# An antibody Fv against Rhizobium glutaredoxin

The target was glutaredoxin from Rhizobium: MSTTQFTPIIYSKIGCPYCIKLRIFLLEAGLIDRVTFVEGKTPEEHDQLAEFLTKRIGRASFPTGEISPDNYLPESDDLVDHFASIGVVDPQKLPTYQAFSGALLPRLQEFYREYSELKKLQQAK

The starting heavy-chain and light-chain variable domains were: VH: EVQLVESGGGLVQPGRSLKLSCLASGSTFSILSLKWIRQAPGKGLEWVASISADDGYPYYADTVKGRFTISRDNARNTLYLQMTSLRSEDTALYYCAAGDSPQGLMSAAFWGPGTVVTVSS VL: EIVLTQSPTTMAASPGEKVTLNCLASSSVNYVTWYQQKSGASPKLWIYGTSNLASGVPNRFSGSGSGTSYSLAISSMEAEDVATYYCLHKDSTPRLTFGAGTKLELK

Folding the sequences together gives this model.
């Protein structure tokens, strides 16, 4: 009789900062080997994953984890919470995760928003 | 330390609208996992709505879906709940709550004092 | 849809008594979160990830459980522990499901 243990699957896309946030957490927490990443690296692969997720949870969201068979959990924070709880890991004790998620990521979001606004003003002139 | 302060509650008639606000301070607003949770007088806690920190996607309890709209304004550090078609069963103390995953506090770890909404003829 | 059933609905304990509050899930979940709410106050995060005490929670509190059965225990009741305790689940969806609460009173 075979015993099959489900390995959670993380559906991600290359260059997504929230996907990177989750990956950094899993690496620093020592949990990266407990998941399988399925990552869209080309526009075509991303579209295939987006269609796959839309059929299952009603929208394309990255990252999304299949934490047990056909059980999908979107939201990077919920995925960190889920794996932190299972792995008995305190994210506050993970300095690389803290630096990325609490400092770098918010600054990148602000810079991108400011850049986009300036570009609109330049194009309107 | 995240601090949350709700406002905009009041007495309204059934079928009317009301917009709640929640001002956040003490942490970077854009990374907060924000939600509205309500408590009817003498009753327990009920989740109302959440908004994704990742992409701003809204989630709603079935009891409010189609009537309430959650939104966030990162420039003003404010979370909103636009309530329409209010019913007497929407009468409650409405809490703004936040999780903050970089701090290891991903559940609703920080709560405001709440704002009272009374829906009565 | 997961339903959390808390028992007992109301419990009274004398100072120094051991207290156990129960949270039963309608199907298996990976963890629960507990909140303490004192009369007239906002809820406070008390226990997360089933067994981790939130900042400032006294060591007399503990959380345990797995599958469908979870509990919050107080090794020695104190007057300041009088409150309503709620369990919460958000394992596989972004929905938050609260139990109806257990009101803990001083006997």

The site centred on an acidic stretch of the target, from E75 in a loop to D77, D78 and D81 in a helix. Around it lay Y18, a loop bearing R59, another spanning D90 to Q92, and a helical face running out to Q109. CDR-H2 initially met R59, E75 and S76, CDR-H3 reached from D77 to G102, and CDR-H1 lay by P106. Light-chain Y31 touched target S85, and light-chain K90 paired with target D78.

All structures and binding outcomes here came from prediction, and none was measured. Each design was compared with the template, the best sequence up to that point. Numbering is sequential along each chain rather than by an antibody scheme, and residues without a heavy-chain or light-chain label are the target's.

## CDR-H2 and the neighbouring loops

Swapping heavy-chain Y to W at position 59 made the Fv bind far worse in the prediction. This CDR-H2 tyrosine had hydrogen-bonded to target R59 and E75, whereas with tryptophan no reliable complex emerged. The bulkier ring, lacking a hydroxyl, probably fitted that polar spot poorly.

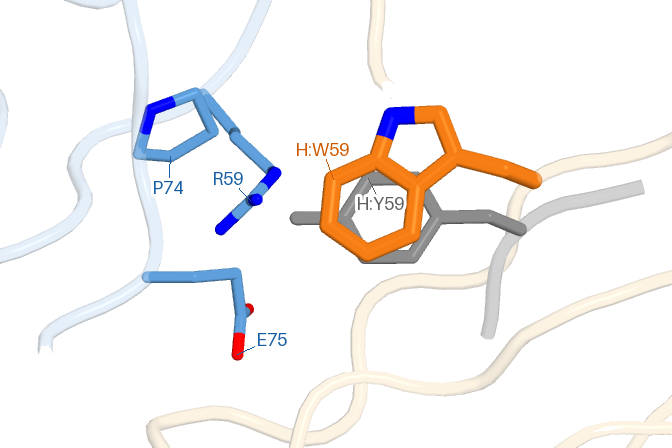
Heavy-chain Y to W at position 59 near target R59 and E75, with the old side chain gray, the new one orange and target residues blue. Here and below, any dashes link polar atoms that lie close in one sampled model; only those that persist from model to model count as bonds in the text.

For heavy-chain T to I at position 28 with D to S at position 54, the predicted outcome was a large loss. The threonine, in CDR-H1, had rested against target P106, while the aspartate had touched Y18 and hydrogen-bonded to the side chain and backbone of S76. The new design found no convincing placement, and neither swap could be blamed separately.

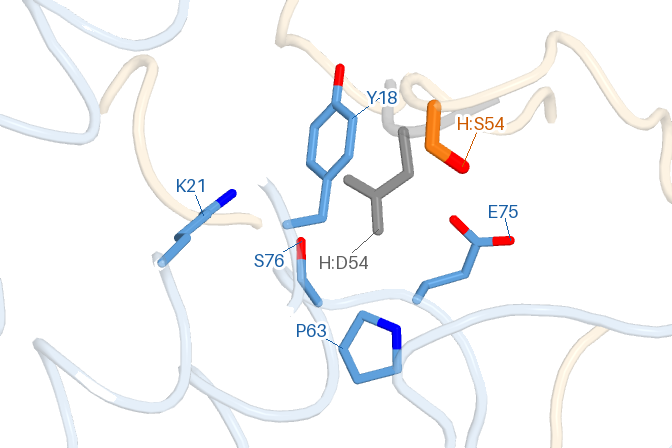
Heavy-chain D to S at position 54, with target Y18, E75 and S76.

Heavy-chain A to G at position 53, together with light-chain T to D at position 93, hindered predicted binding. The alanine had only grazed target Y18, E75 and D77, and the glycine gained a backbone hydrogen bond to Y18. Light-chain position 93 made no lasting contact either way, so the contacts left the loss unexplained.

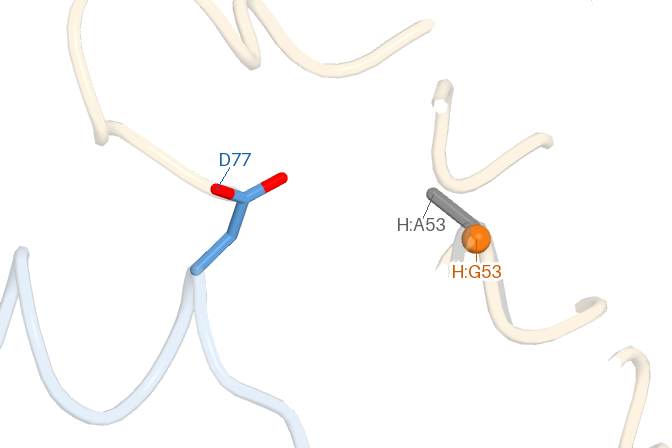
Heavy-chain A to G at position 53, beside target D77.

Compared with the template, the design carrying heavy-chain D to Q at position 55 and Y to D at position 59 showed a large loss of predicted affinity. It could not be placed confidently on the target. The original aspartate had formed a salt bridge with target R59, which the tyrosine also held, so disturbing both partners of that arginine may have been too costly.

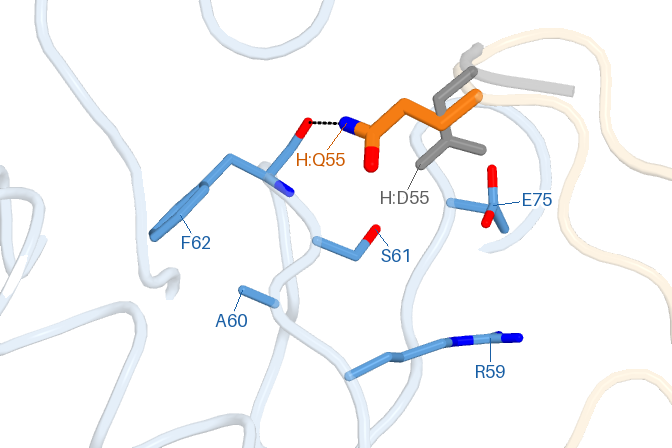
Heavy-chain D to Q at position 55, with target R59, S61 and E75.

Swapping heavy-chain Y to Q at position 57 and G to T at position 104 made the modelled binding far worse. The tyrosine had lain against target R59, and the glycine, in CDR-H3, had brushed P91 and Q92. No dependable pose remained to show whether losing the ring or crowding the glycine's position mattered more.

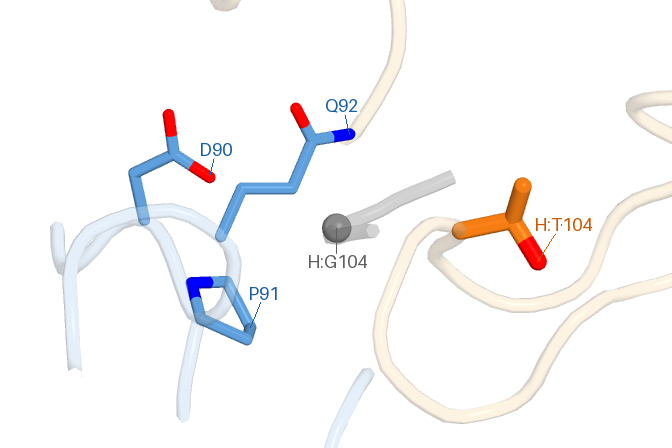
Heavy-chain G to T at position 104, near target D90, P91 and Q92.

The predicted outcome of heavy-chain D to E at position 54 was an improvement. Glutamate kept the hydrogen bonds to target S76 and the contact with Y18, and now also leaned against E75 despite their like charges. Elsewhere, heavy-chain S101 gained a hydrogen bond to K21 and light-chain N52 reached D90. The extra methylene plausibly let the carboxylate hold S76 from a more comfortable position. This design became the template.

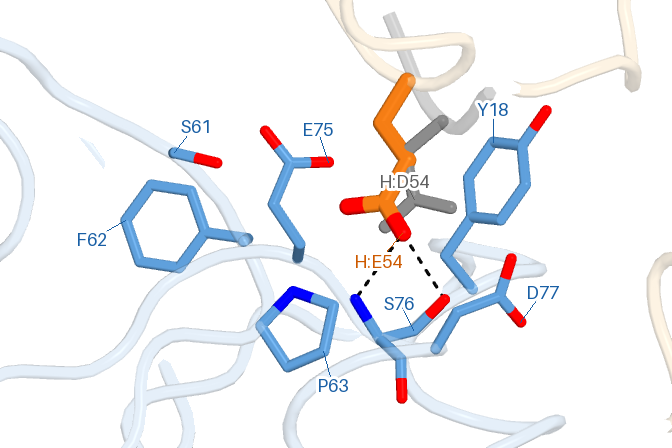
Heavy-chain D to E at position 54, among target Y18, E75, S76 and D77.

## CDR-H3 and the flanking tyrosines

Heavy-chain M to R at position 106 helped predicted binding. The methionine had by then only skimmed target D81, whereas arginine lay along Q92 and hydrogen-bonded to it. Heavy-chain Q103 left Q92 for D77 and D78, and heavy-chain P102 met Y97, although the bond to K21 was lost. A positive charge may suit this acidic region, but no salt bridge appeared, and the gain could equally have come from the resettled loop. The swap was carried forward.

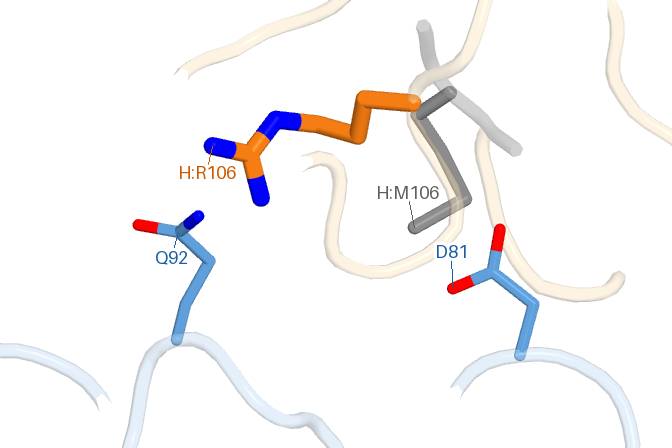
Heavy-chain M to R at position 106, with target D81 and Q92.

Against this template, the design with heavy-chain Y to V at position 59 and P to T at position 102 showed a loss of predicted affinity. Valine fell short of target R59 and E75. The proline had nestled against Y97, Q98 and S101, while threonine touched G102 and bonded through its backbone to Q98. Heavy-chain Q103 also let go of D77, D78 and D81. Either swap could have been responsible, so neither was kept.

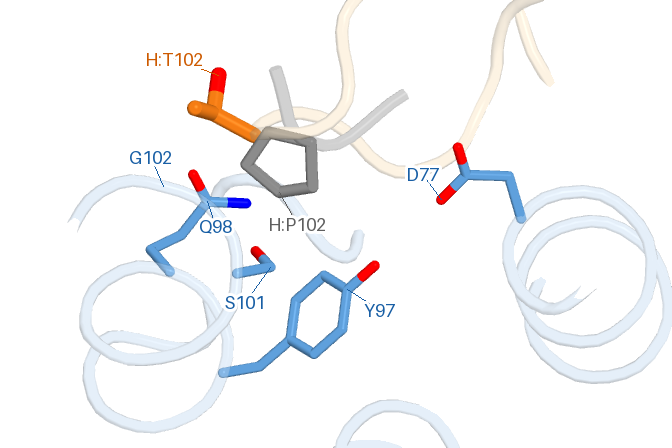
Heavy-chain P to T at position 102, with target Y97, Q98, S101 and G102.

Swapping light-chain Y to G at position 31 made the Fv bind worse in the model. This CDR-L1 ring had rested on target S85, and glycine left nothing in its place. CDR-H3 shifted too, with heavy-chain P102 losing its packing against Y97 and Q98, which suggested that the tyrosine helped steady the whole Fv on the target.

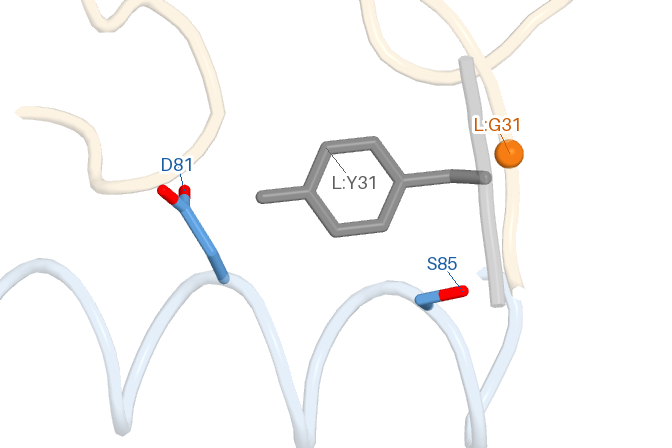
Light-chain Y to G at position 31, near target D81 and S85.

For heavy-chain Y to F at position 57, the predicted outcome was essentially no change. Phenylalanine lay against target R59 just as tyrosine had, so the hydroxyl appeared dispensable. The template kept its tyrosine.

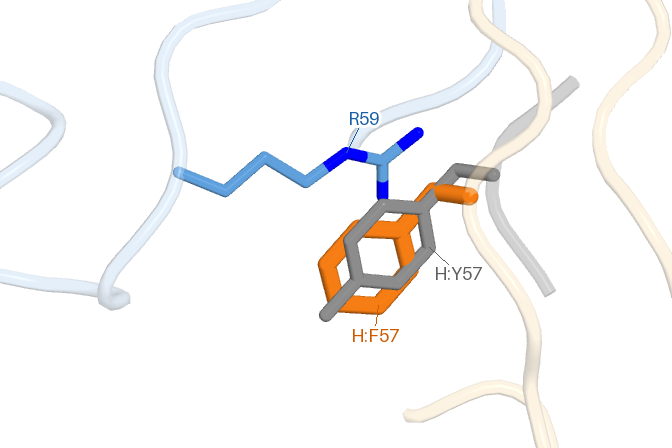
Heavy-chain Y to F at position 57, beside target R59.

Heavy-chain Q to R at position 103 hindered modelled binding. The glutamine had sat against target D77 and hydrogen-bonded to D78 and D81. Arginine might seem a natural partner for those acids, yet it lay against Q92 instead, and heavy-chain P102 lost Y97. The fit of the shorter amide apparently counted for more than complementary charge.

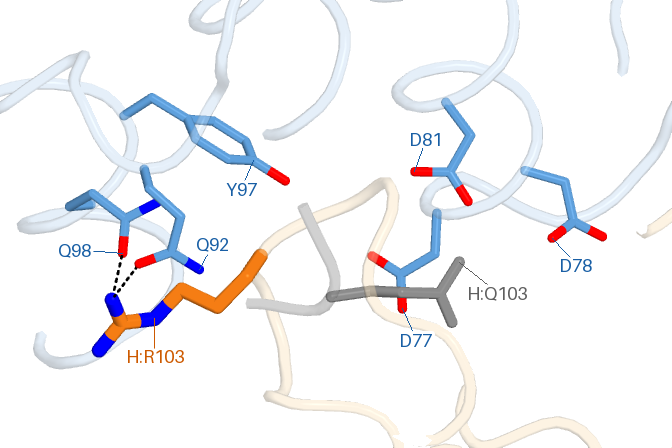
Heavy-chain Q to R at position 103, with target D77, D78, D81 and Q92.

## CDR-H1 and the surroundings of target E75

Relative to the template, the design carrying heavy-chain I to L at position 31 and S to N at position 52 showed a gain in predicted affinity. Leucine kept isoleucine's contacts with target P106 and Q109 and extended to Y18 and L105, a largely hydrophobic patch. Asparagine rested against E75, to which serine had hydrogen-bonded. Heavy-chain Y59 also released E75, but the backbone at heavy-chain A53 and E54 now bonded to it, and heavy-chain D55 met S61. Both swaps entered the template, though this design alone could not divide the credit.

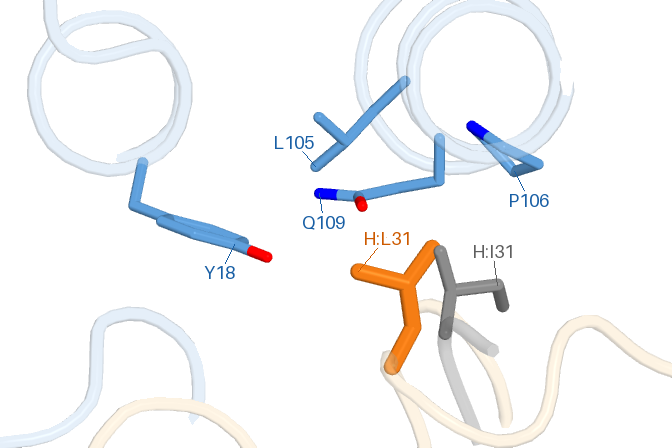
Heavy-chain I to L at position 31, with target Y18, L105, P106 and Q109.

Swapping heavy-chain N to S at position 52, with the leucine retained, made predicted binding worse. Serine and heavy-chain Y59 regained their hydrogen bonds to target E75, while the backbone bonds from heavy-chain A53 and E54 disappeared, along with the S61 contact. This isolated a contribution from the asparagine, which stayed. It probably shaped CDR-H2 so that the main chain could hold E75.

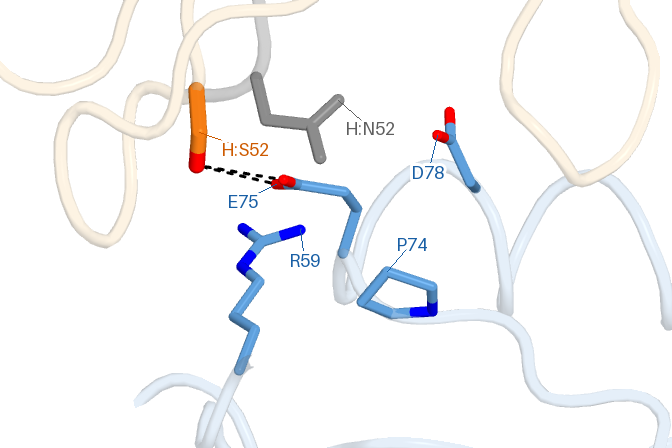
Heavy-chain N to S at position 52, with target R59, E75 and D78.

## The acidic centre and its rim

The predicted outcome of heavy-chain Q to Y at position 103 with G to H at position 104 was a large loss. Where glycine had hardly touched the target, histidine lodged among D77, V80, D81, P91 and Y97 and made new hydrogen bonds. Tyrosine, however, gave up glutamine's bonds to the aspartates and lay against Q92, as arginine had. Heavy-chain L105 also lost P91. The added bulk seemed to displace useful contacts, though the swaps could not be judged apart.

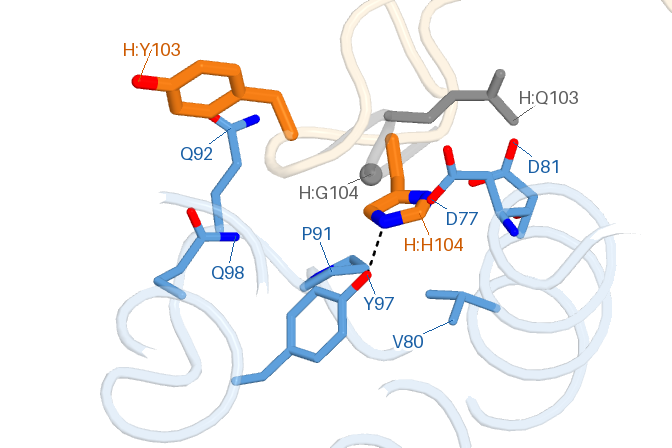
Heavy-chain Q to Y at position 103 and G to H at position 104, with target D77, D81, P91, Q92 and Y97.

Heavy-chain D to N at position 55, combined with Y to H at position 59, severely hindered predicted binding. The aspartate's salt bridge and the tyrosine's hydrogen bond had both gone to target R59, and the new design had no trustworthy pose. Asparagine preserves aspartate's shape but not its charge, so the salt bridge may have mattered, although histidine was an equally possible cause.

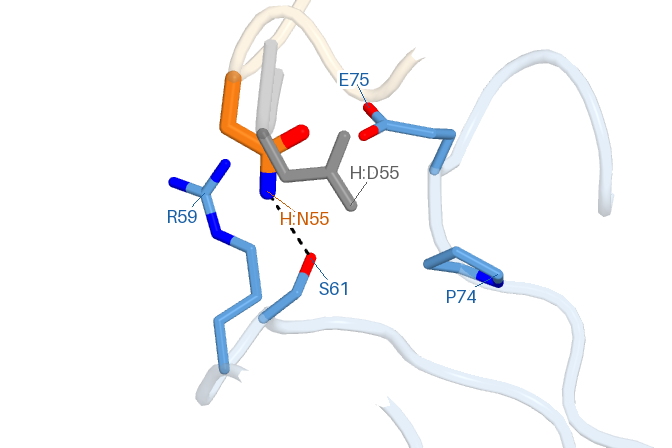
Heavy-chain D to N at position 55, with target R59, S61 and E75.

Compared with the template, the design bearing heavy-chain L to M at position 31 and light-chain Y to G at position 48 showed a large drop in predicted affinity. Methionine kept target L105, P106 and Q109 but missed Y18. The tyrosine, a framework residue, had hydrogen-bonded to D90 and lain against Q92, and glycine did neither. Heavy-chain P102 lost its seat as well. Removing the ring looked the more drastic change, but it was not tested alone.

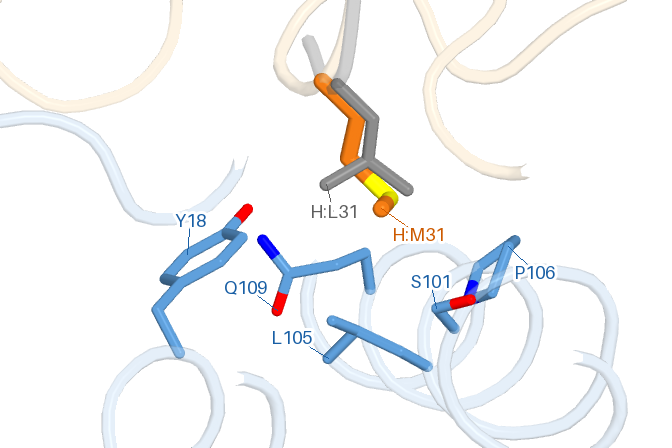
Heavy-chain L to M at position 31, with target Y18, L105, P106 and Q109.

Swapping heavy-chain E to D at position 54 and G to A at position 104 made the Fv bind worse in the prediction. Aspartate made the same kinds of contact as glutamate, and alanine settled against target P91. However, heavy-chain D55 lost its backbone bond to E75, and heavy-chain P102 slipped from Y97 and Q98. This agreed with the earlier preference for glutamate, though alanine may have contributed.

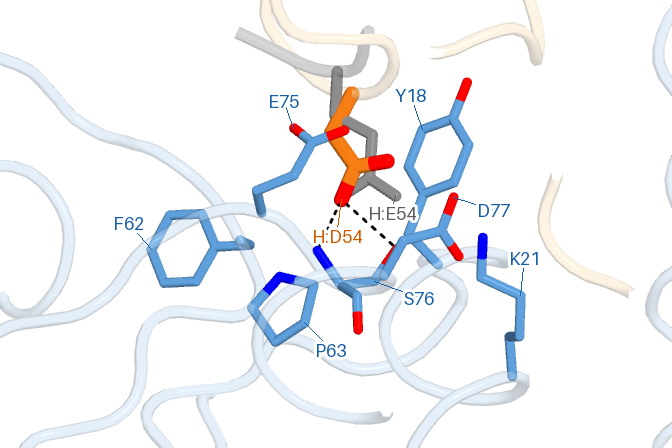
Heavy-chain E to D at position 54, with target Y18, E75, S76 and D77.

## What this target wants

The best design carried four heavy-chain swaps: I to L at position 31, S to N at position 52, D to E at position 54 and M to R at position 106. It was predicted to bind far better than the start, with a confidently modelled interface.

Its sequences were: VH: EVQLVESGGGLVQPGRSLKLSCLASGSTFSLLSLKWIRQAPGKGLEWVASINAEDGYPYYADTVKGRFTISRDNARNTLYLQMTSLRSEDTALYYCAAGDSPQGLRSAAFWGPGTVVTVSS VL: EIVLTQSPTTMAASPGEKVTLNCLASSSVNYVTWYQQKSGASPKLWIYGTSNLASGVPNRFSGSGSGTSYSLAISSMEAEDVATYYCLHKDSTPRLTFGAGTKLELK

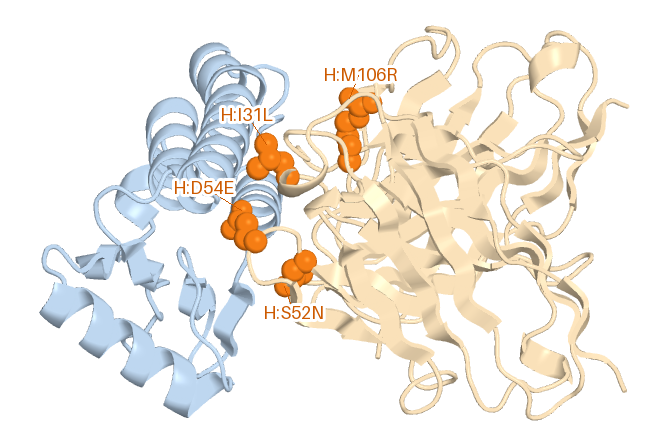
The final complex, with the target pale blue, the binder pale orange and the side chains that differ from the start as orange spheres.

The predictions favored a CDR-H2 that held target E75 through its backbone, supported by heavy-chain N52, while heavy-chain E54 bonded to S76. Around target R59, the best design kept an acid at heavy-chain position 55, tyrosine at 59 and an aromatic ring at 57, where phenylalanine served equally well. Every design that replaced heavy-chain Y59 scored a predicted loss, though only tryptophan was tried alone.

At the acidic helix, the predictions favored the neutral amide of heavy-chain Q103, flanked by P102 and G104 of the same chain, with light-chain K90 still paired to target D78. Arginine was preferred to methionine at heavy-chain position 106, although it made no steady contact in the final model. At the rim, heavy-chain L31 covered the patch from Y18 to P106, light-chain Y31 rested on S85, and light-chain Y48 held D90.

The changes to avoid, on these predictions, were larger side chains at heavy-chain positions 103 and 104, disturbing the partners of target R59, and stripping the light-chain tyrosines, with the caution that several were seen only in pairs.